The target is an HTH cro/C1-type domain-containing protein from Deferribacterales.

Target sequence: MDEYQDFLKRVSDNVKRMRLERGKTTEEIAFEALGHSSTAFVNQAENLKNGKHFNLKHLYLLAKYYECSIEVFLSDTDI

Starting minibinder: MSEEEEALRELIRALLARLPPDKRREAEEAIRGRSPEEAVRKLVAVFGGEPLPKEARSVLAFLAYEYA

Predicted structure:
């Protein structure tokens, strides 16, 4: 797995971690943070399944929703 | 300003924060006066293939694949 795939995995893990820490469901994120995204998409993107990942706009909307910096999702720590 | 432009601006900021001071200064100069869209293209052109810290390379690649 190359360095870019490791980066995408880290982003997905950070997004999933934040969702669980804030006590949110994938449905809440799909409808409230990302607008009309499907619950299936959120689950797939958080786990890098079926070629899905969070894009530029998704990360901006998530950061706005959680009232945090997009940097939280880009962190090189895995926690 | 559009959400995409704001997202680009935030990611450009994240990229610059990951650069050593010398390269950060070079990047800031290269993008001075450019729109976020032009800045991304310039940064990819200037730094694509450069020996950057892994974290900086990843953010640059994300910008390149998702935008440029």
């Amino acid at each position: 797995m190359d360095e870019y795939q490791d980066f995408l995995k880290r982003v997905s893990d950070n997004v999933k971690r934040m969702r669980l820490e804030r006590g949110k469901t994938t449905e809440e994120i799909a409808f409230e943070a990302l607008g009309h995204s499907s619950t299936a998409f959120v689950n797939q993107a958080e786990n890098l399944k079926n070629g899905k990942h969070f894009n530029l706009k998704h990360l901006y909307l998530l950061a706005k929703y959680y009232e945090c910096s997009i940097e939280v999702f880009l962190s090189d720590t895995d926690i | 300003m559009s959400e995409e432009e704001e997202a680009l601006r935030e990611l450009i900021r994240a990229l610059l924060a990951r650069l050593p001071p010398d390269k950060r200064r070079e990047a800031e100069e290269a993008i001075r006066g450019r729109s976020p869209e032009e800045a991304v293209r310039k940064l990819v052109a200037v730094f694509g293939g450069e020996p950057l810290p892994k974290e900086a390379r990843s953010v640059l690649a994300f910008l390149a694949y998702e935008y440029a």

All structures and effects of edits described here are computed predictions, not measurements.

Which way does predicted binding move with binder edits E4Y and E10N? In helix 1, E4 grazes target L56, and E10 rests against target I70.

Prediction: Downward; binding deteriorates. Binder Y4 settles against L56 and N10 keeps the I70 contact. Salt bridges also appear elsewhere, so the contacts do not explain the decline.

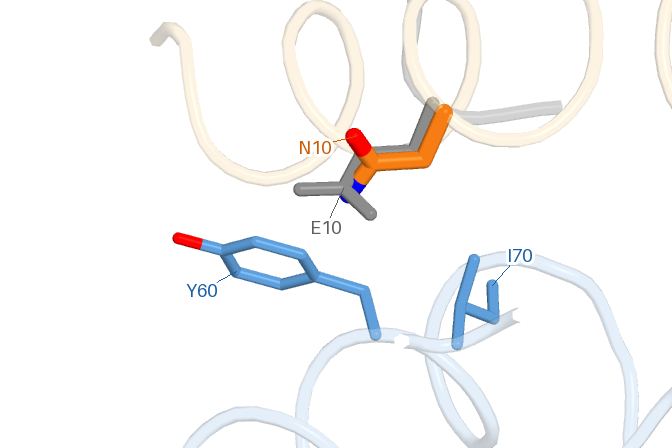
E10N near target Y60 and I70, with the old side chain gray, the new one orange and target residues blue. Each close-up shows one of several predicted models, with close polar atoms joined by dashes; a bond that most other predictions lack is treated as absent in the text.

Would swapping the starting design for the A7P, A14S variant improve it? In helix 1, A7 lies against target L56 and Y60, while A14 just reaches target E71 and L74.

Prediction: No, a setback. P7 keeps those contacts and S14 hydrogen-bonds to E71, but binder E3 leaves Y60. Proline may disturb the helix, though its effect is not isolated.

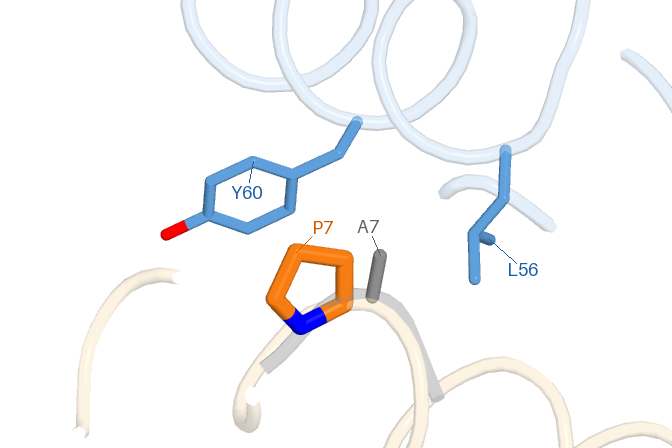
A7P beside target L56 and Y60.

Is the binder improved by E4N and K54R? E4 grazes target L56, and K54, in helix 4, touches target E3.

Prediction: It appears not; little changes. N4 still grazes L56. R54 keeps its contact and forms a salt bridge with target D76, but approaches the positive target R10, so attraction and repulsion may cancel.

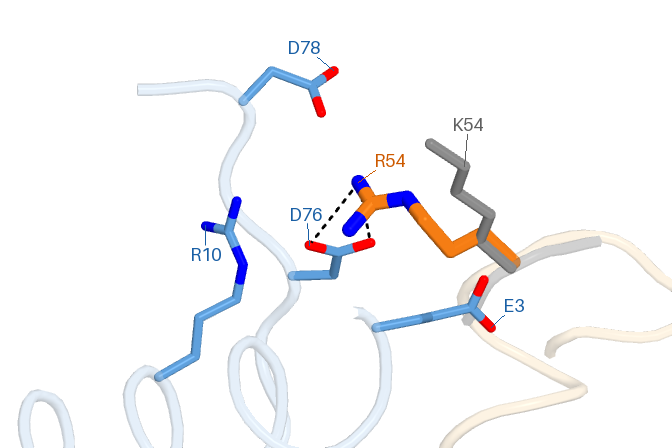
K54R among target E3, R10, D76 and D78.

Does E66F confer better predicted recognition of the target? E66, in helix 4, hydrogen-bonds to target H53.

Prediction: No, recognition worsens. The phenylalanine cannot be placed reliably. Its ring cannot supply glutamate's hydrogen bond, which may contribute.

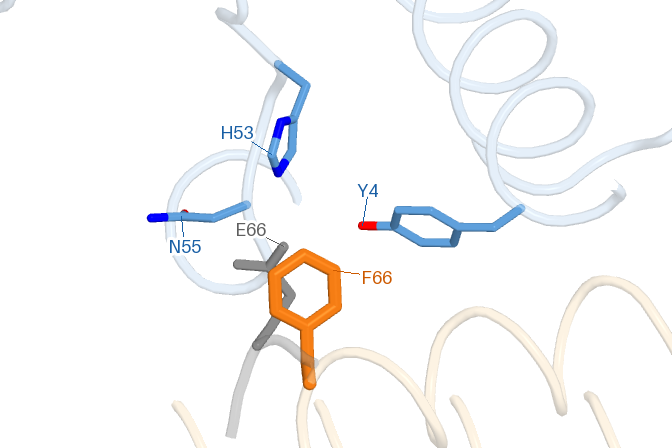
E66F near target Y4, H53 and N55.

In which direction does Y65E shift expected binding? Y65, in helix 4, leans on target Y4.

Prediction: Neither up nor down. E65 hydrogen-bonds to Y4 while binder E66 loses its bond to target H53, possibly an even trade.

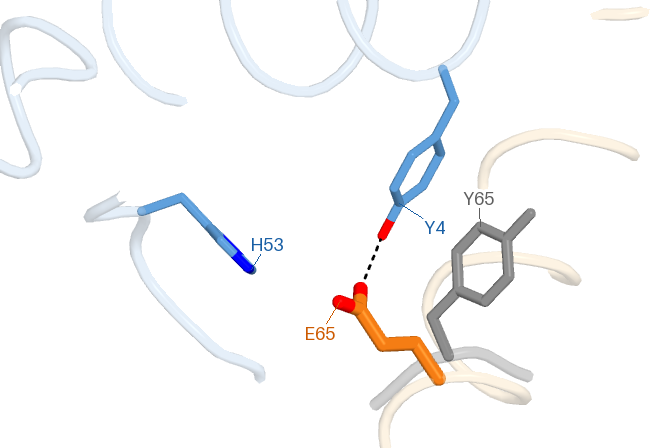
Y65E with target Y4 and H53.

Would the E6L variant improve on the starting design? E6, in helix 1, sits against target Y60.

Prediction: No, it is a lateral change. L6 meets the same ring, and binder E3 gains a salt bridge with target K64. Either side chain seems able to cover Y60.

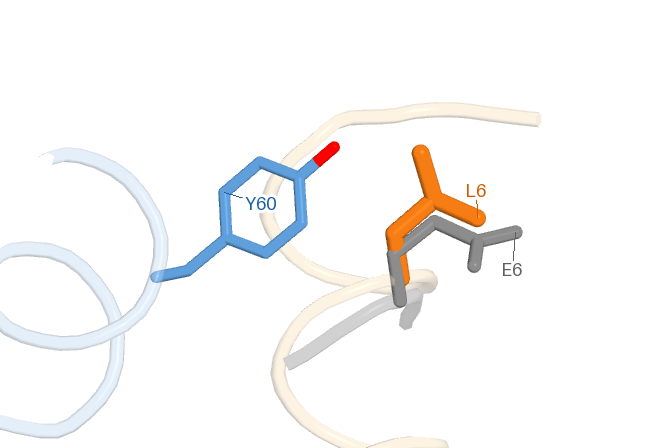
E6L beside target Y60.

Do L11I and E55M make a better binder? L11, in helix 1, nestles against target L56, I70 and L74. E55, in helix 4, lies near the similarly charged target D76.

Prediction: Apparently not; the variant fares about the same, and the start remains the best design so far. M55 reaches target F7, but I11 loses L74. These and other shifting contacts may offset one another.

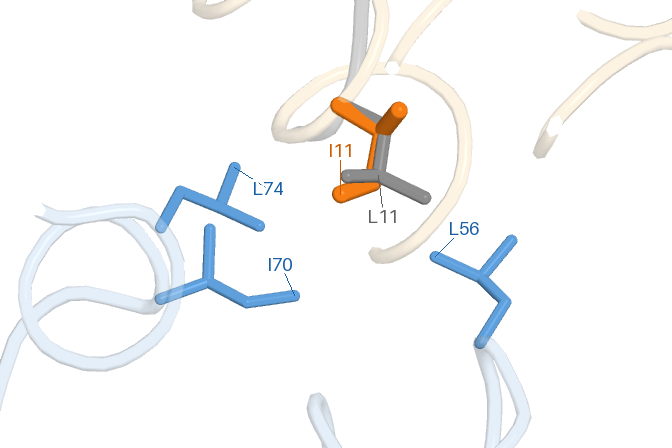
L11I with target L56, I70 and L74.

Do L11F and A17R improve modelled recognition? L11 touches target L56, I70 and L74, while A17, further along helix 1, has no lasting contact.

Prediction: Yes, recognition improves, and both edits carry forward. F11 keeps leucine's partners and adds target L59, and R17 forms a salt bridge with target E71. Fuller hydrophobic packing, charge pairing or both could be responsible.

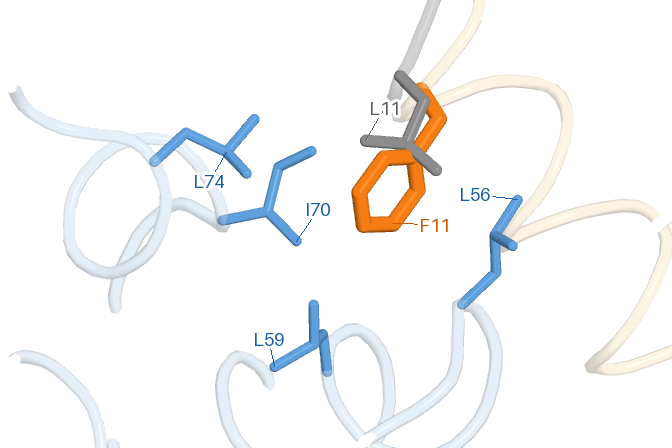
L11F among target L56, L59, I70 and L74.

How does predicted binding change when E6L and S58N are added? E6 lies on target Y60, and S58, in helix 4, on target F7.

Prediction: It improves, and both edits are kept. L6 and N58 retain the same partners, so the contacts offer no clear explanation. E6L alone is neutral in the starting design, which hints at N58 without isolating it.

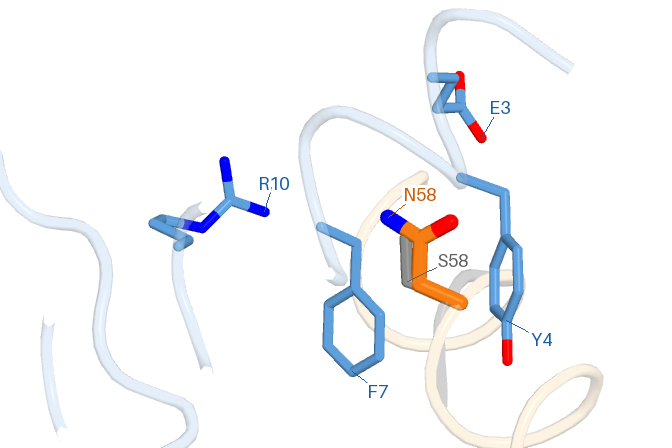
S58N near target E3, Y4, F7 and R10.

Would replacing the best design so far with the R18K, E55K variant help? R18, in helix 1, pairs with target E71 and touches target L74. E55 now forms a salt bridge with target R10.

Prediction: No, it is a sideways move, and neither edit is kept. K18 preserves the E71 bridge but leaves L74, while K55 lies against target D76. The positive charge at 18 may matter more than its shape.

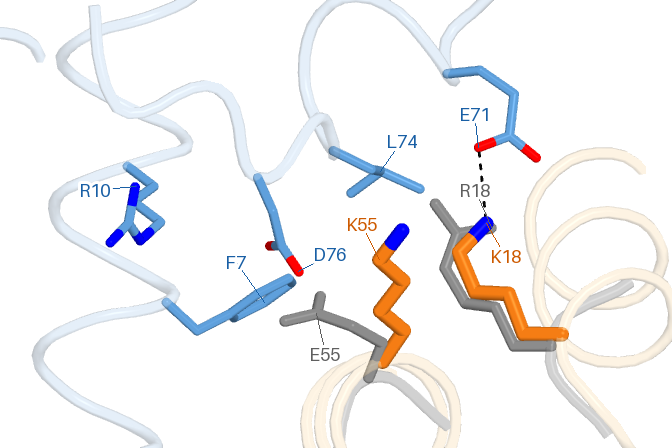
R18K and E55K with target F7, R10, E71, L74 and D76.

Is the best design so far improved by E66F? In this background, E66 rests against target L56.

Prediction: It appears not; binding worsens. F66 also touches L56, so the contacts leave the loss unexplained. Phenylalanine falls short in both backgrounds, suggesting that this site prefers a polar or acidic side chain.

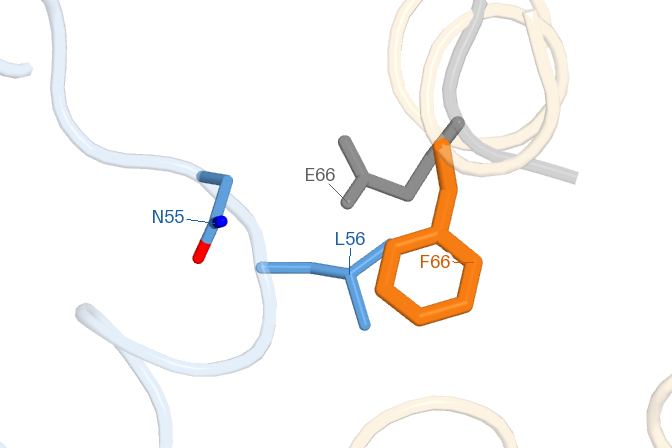
E66F beside target N55 and L56.

Do the reversions F11L and N58S enhance predicted recognition? F11 contacts target L56, L59, I70 and L74, and N58 touches target F7.

Prediction: No, recognition becomes far worse. L11 loses L59 and L74, while S58 stays on F7. A less well filled hydrophobic patch is a plausible cause, although either edit could contribute.

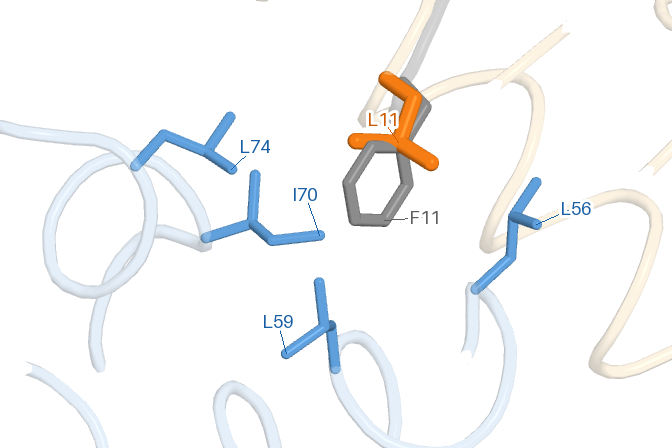
F11L with target L56, L59, I70 and L74.

Which way do E4D and F62I move expected binding? E4 now has no stable partner. F62, in helix 4, spreads across target Y4, F7, L8, N55, L56 and L59.

Prediction: Downward; binding weakens. I62 retains only Y4, F7 and L56, perhaps because its short, branched side chain lacks reach. D4 gains a salt bridge with target K57 as binder E3 loses its own, so this may be merely an exchange.

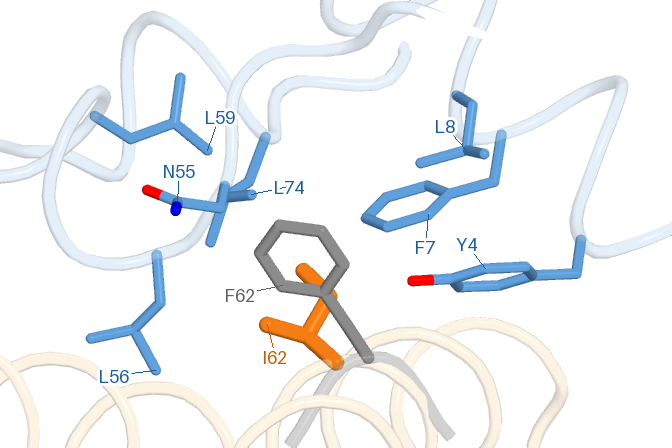
F62I among target Y4, F7, L8, N55, L56, L59 and L74.

Would switching to the E4D, R18A variant be an improvement? E4 makes no consistent contact, whereas R18 bridges to target E71 and touches target L74.

Prediction: No, a step back. D4 only skims target K57, and A18 loses hold of the target. The missing salt bridge is a likely cause, given that lysine at 18 is tolerated, but E4D cannot be excluded.

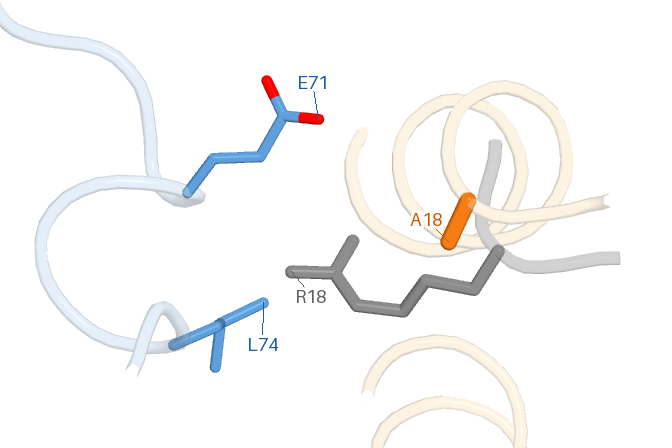
R18A near target E71 and L74.

Is the binder improved by E4Q alone? E4 has no regular partner on the target.

Prediction: It seems not; the result is much the same. Q4 merely brushes target K57, so the charge at this position probably contributes little.

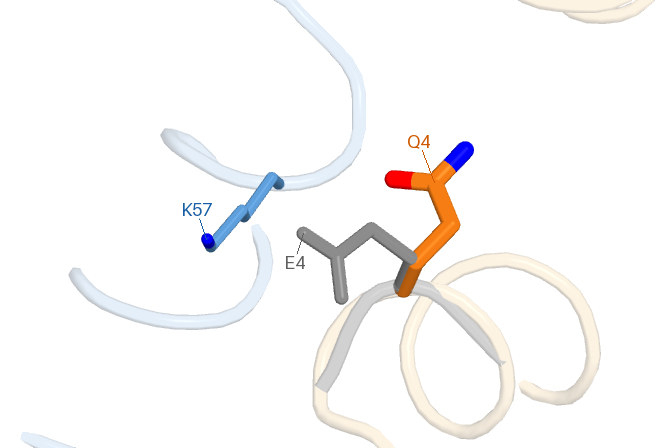
E4Q near target K57.

Do F11V and R17K give better modelled recognition? F11 sits against target L56, L59, I70 and L74, and R17 forms a salt bridge with target E71.

Prediction: No, recognition worsens greatly. V11 reaches only L56, and K17 scarcely meets E71. Valine is probably too small for the patch, and the lost bridge may add to the cost.

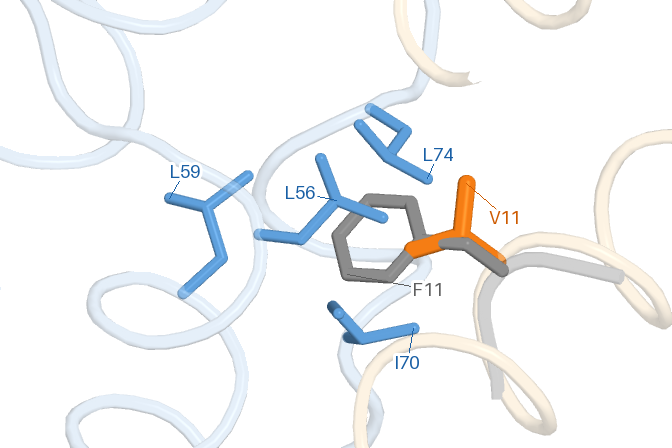
F11V with target L56, L59, I70 and L74.

In which direction does F62M take predicted binding? F62 contacts target Y4, F7, L8, N55, L56 and L59.

Prediction: Upward; binding improves, and the edit is kept. M62 gives up L8 and N55 but, unlike isoleucine, still reaches L59. Binder E66 gains a hydrogen bond to the backbone of target L56. A long, flexible side chain may fit this hydrophobic surface better and let neighbouring residues settle.

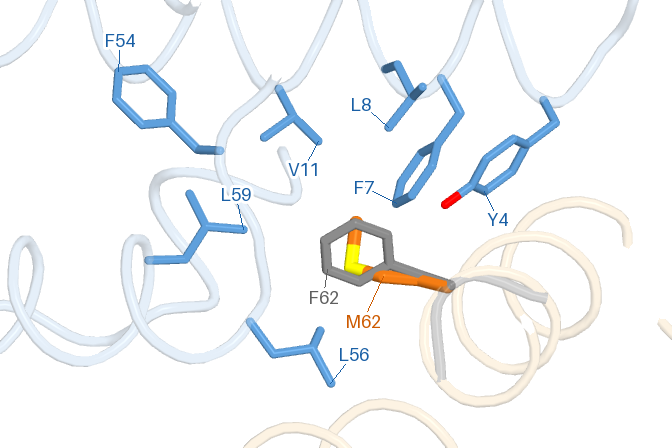
F62M among target Y4, F7, L8, V11, F54, L56 and L59.

The best design overall carries E6L, L11F, A17R, S58N and F62M. It is predicted to be far better than the start, and its interface is modelled with confidence.

Final sequence: MSEEELALREFIRALLRRLPPDKRREAEEAIRGRSPEEAVRKLVAVFGGEPLPKEARNVLAMLAYEYA

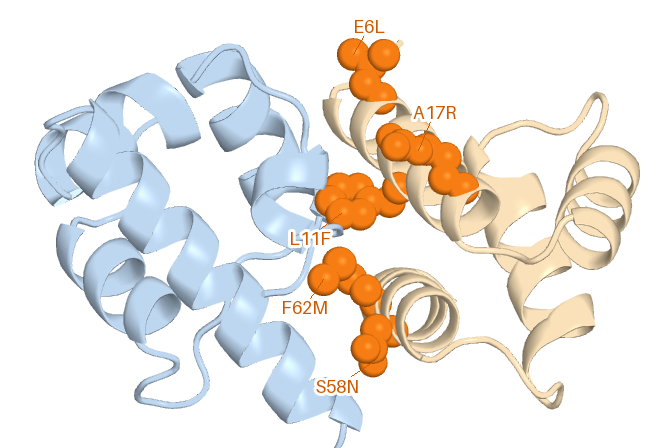
The final complex, with the target pale blue, the binder pale orange and side chains that differ from the start as orange spheres.

The predictions favor a binder whose helices 1 and 4 cover the target's hydrophobic surface. Position 11 is best served by a large hydrophobic side chain, with phenylalanine spanning target L56, L59, I70 and L74. Position 62 favors flexible methionine against target Y4, F7, L56 and L59. Around these, binder L6, A7 and E10 cover target Y60, binder N58 meets target F7, and binder A61 and Y65 lie against target Y4.

Charged residues complete the modelled interface. Arginines at 17 and 18 pair with target E71, and glutamate at 66 bonds to the target backbone. Binder E3, E55 and R57 pair with target K57, R10 and E3, respectively, although position 55 appears tolerant of change.

The predictions argue against phenylalanine at 66. With less certainty, because these edits come paired with others, they also discourage smaller side chains at 11, isoleucine at 62, proline at 7 within helix 1, and giving up either salt bridge to target E71.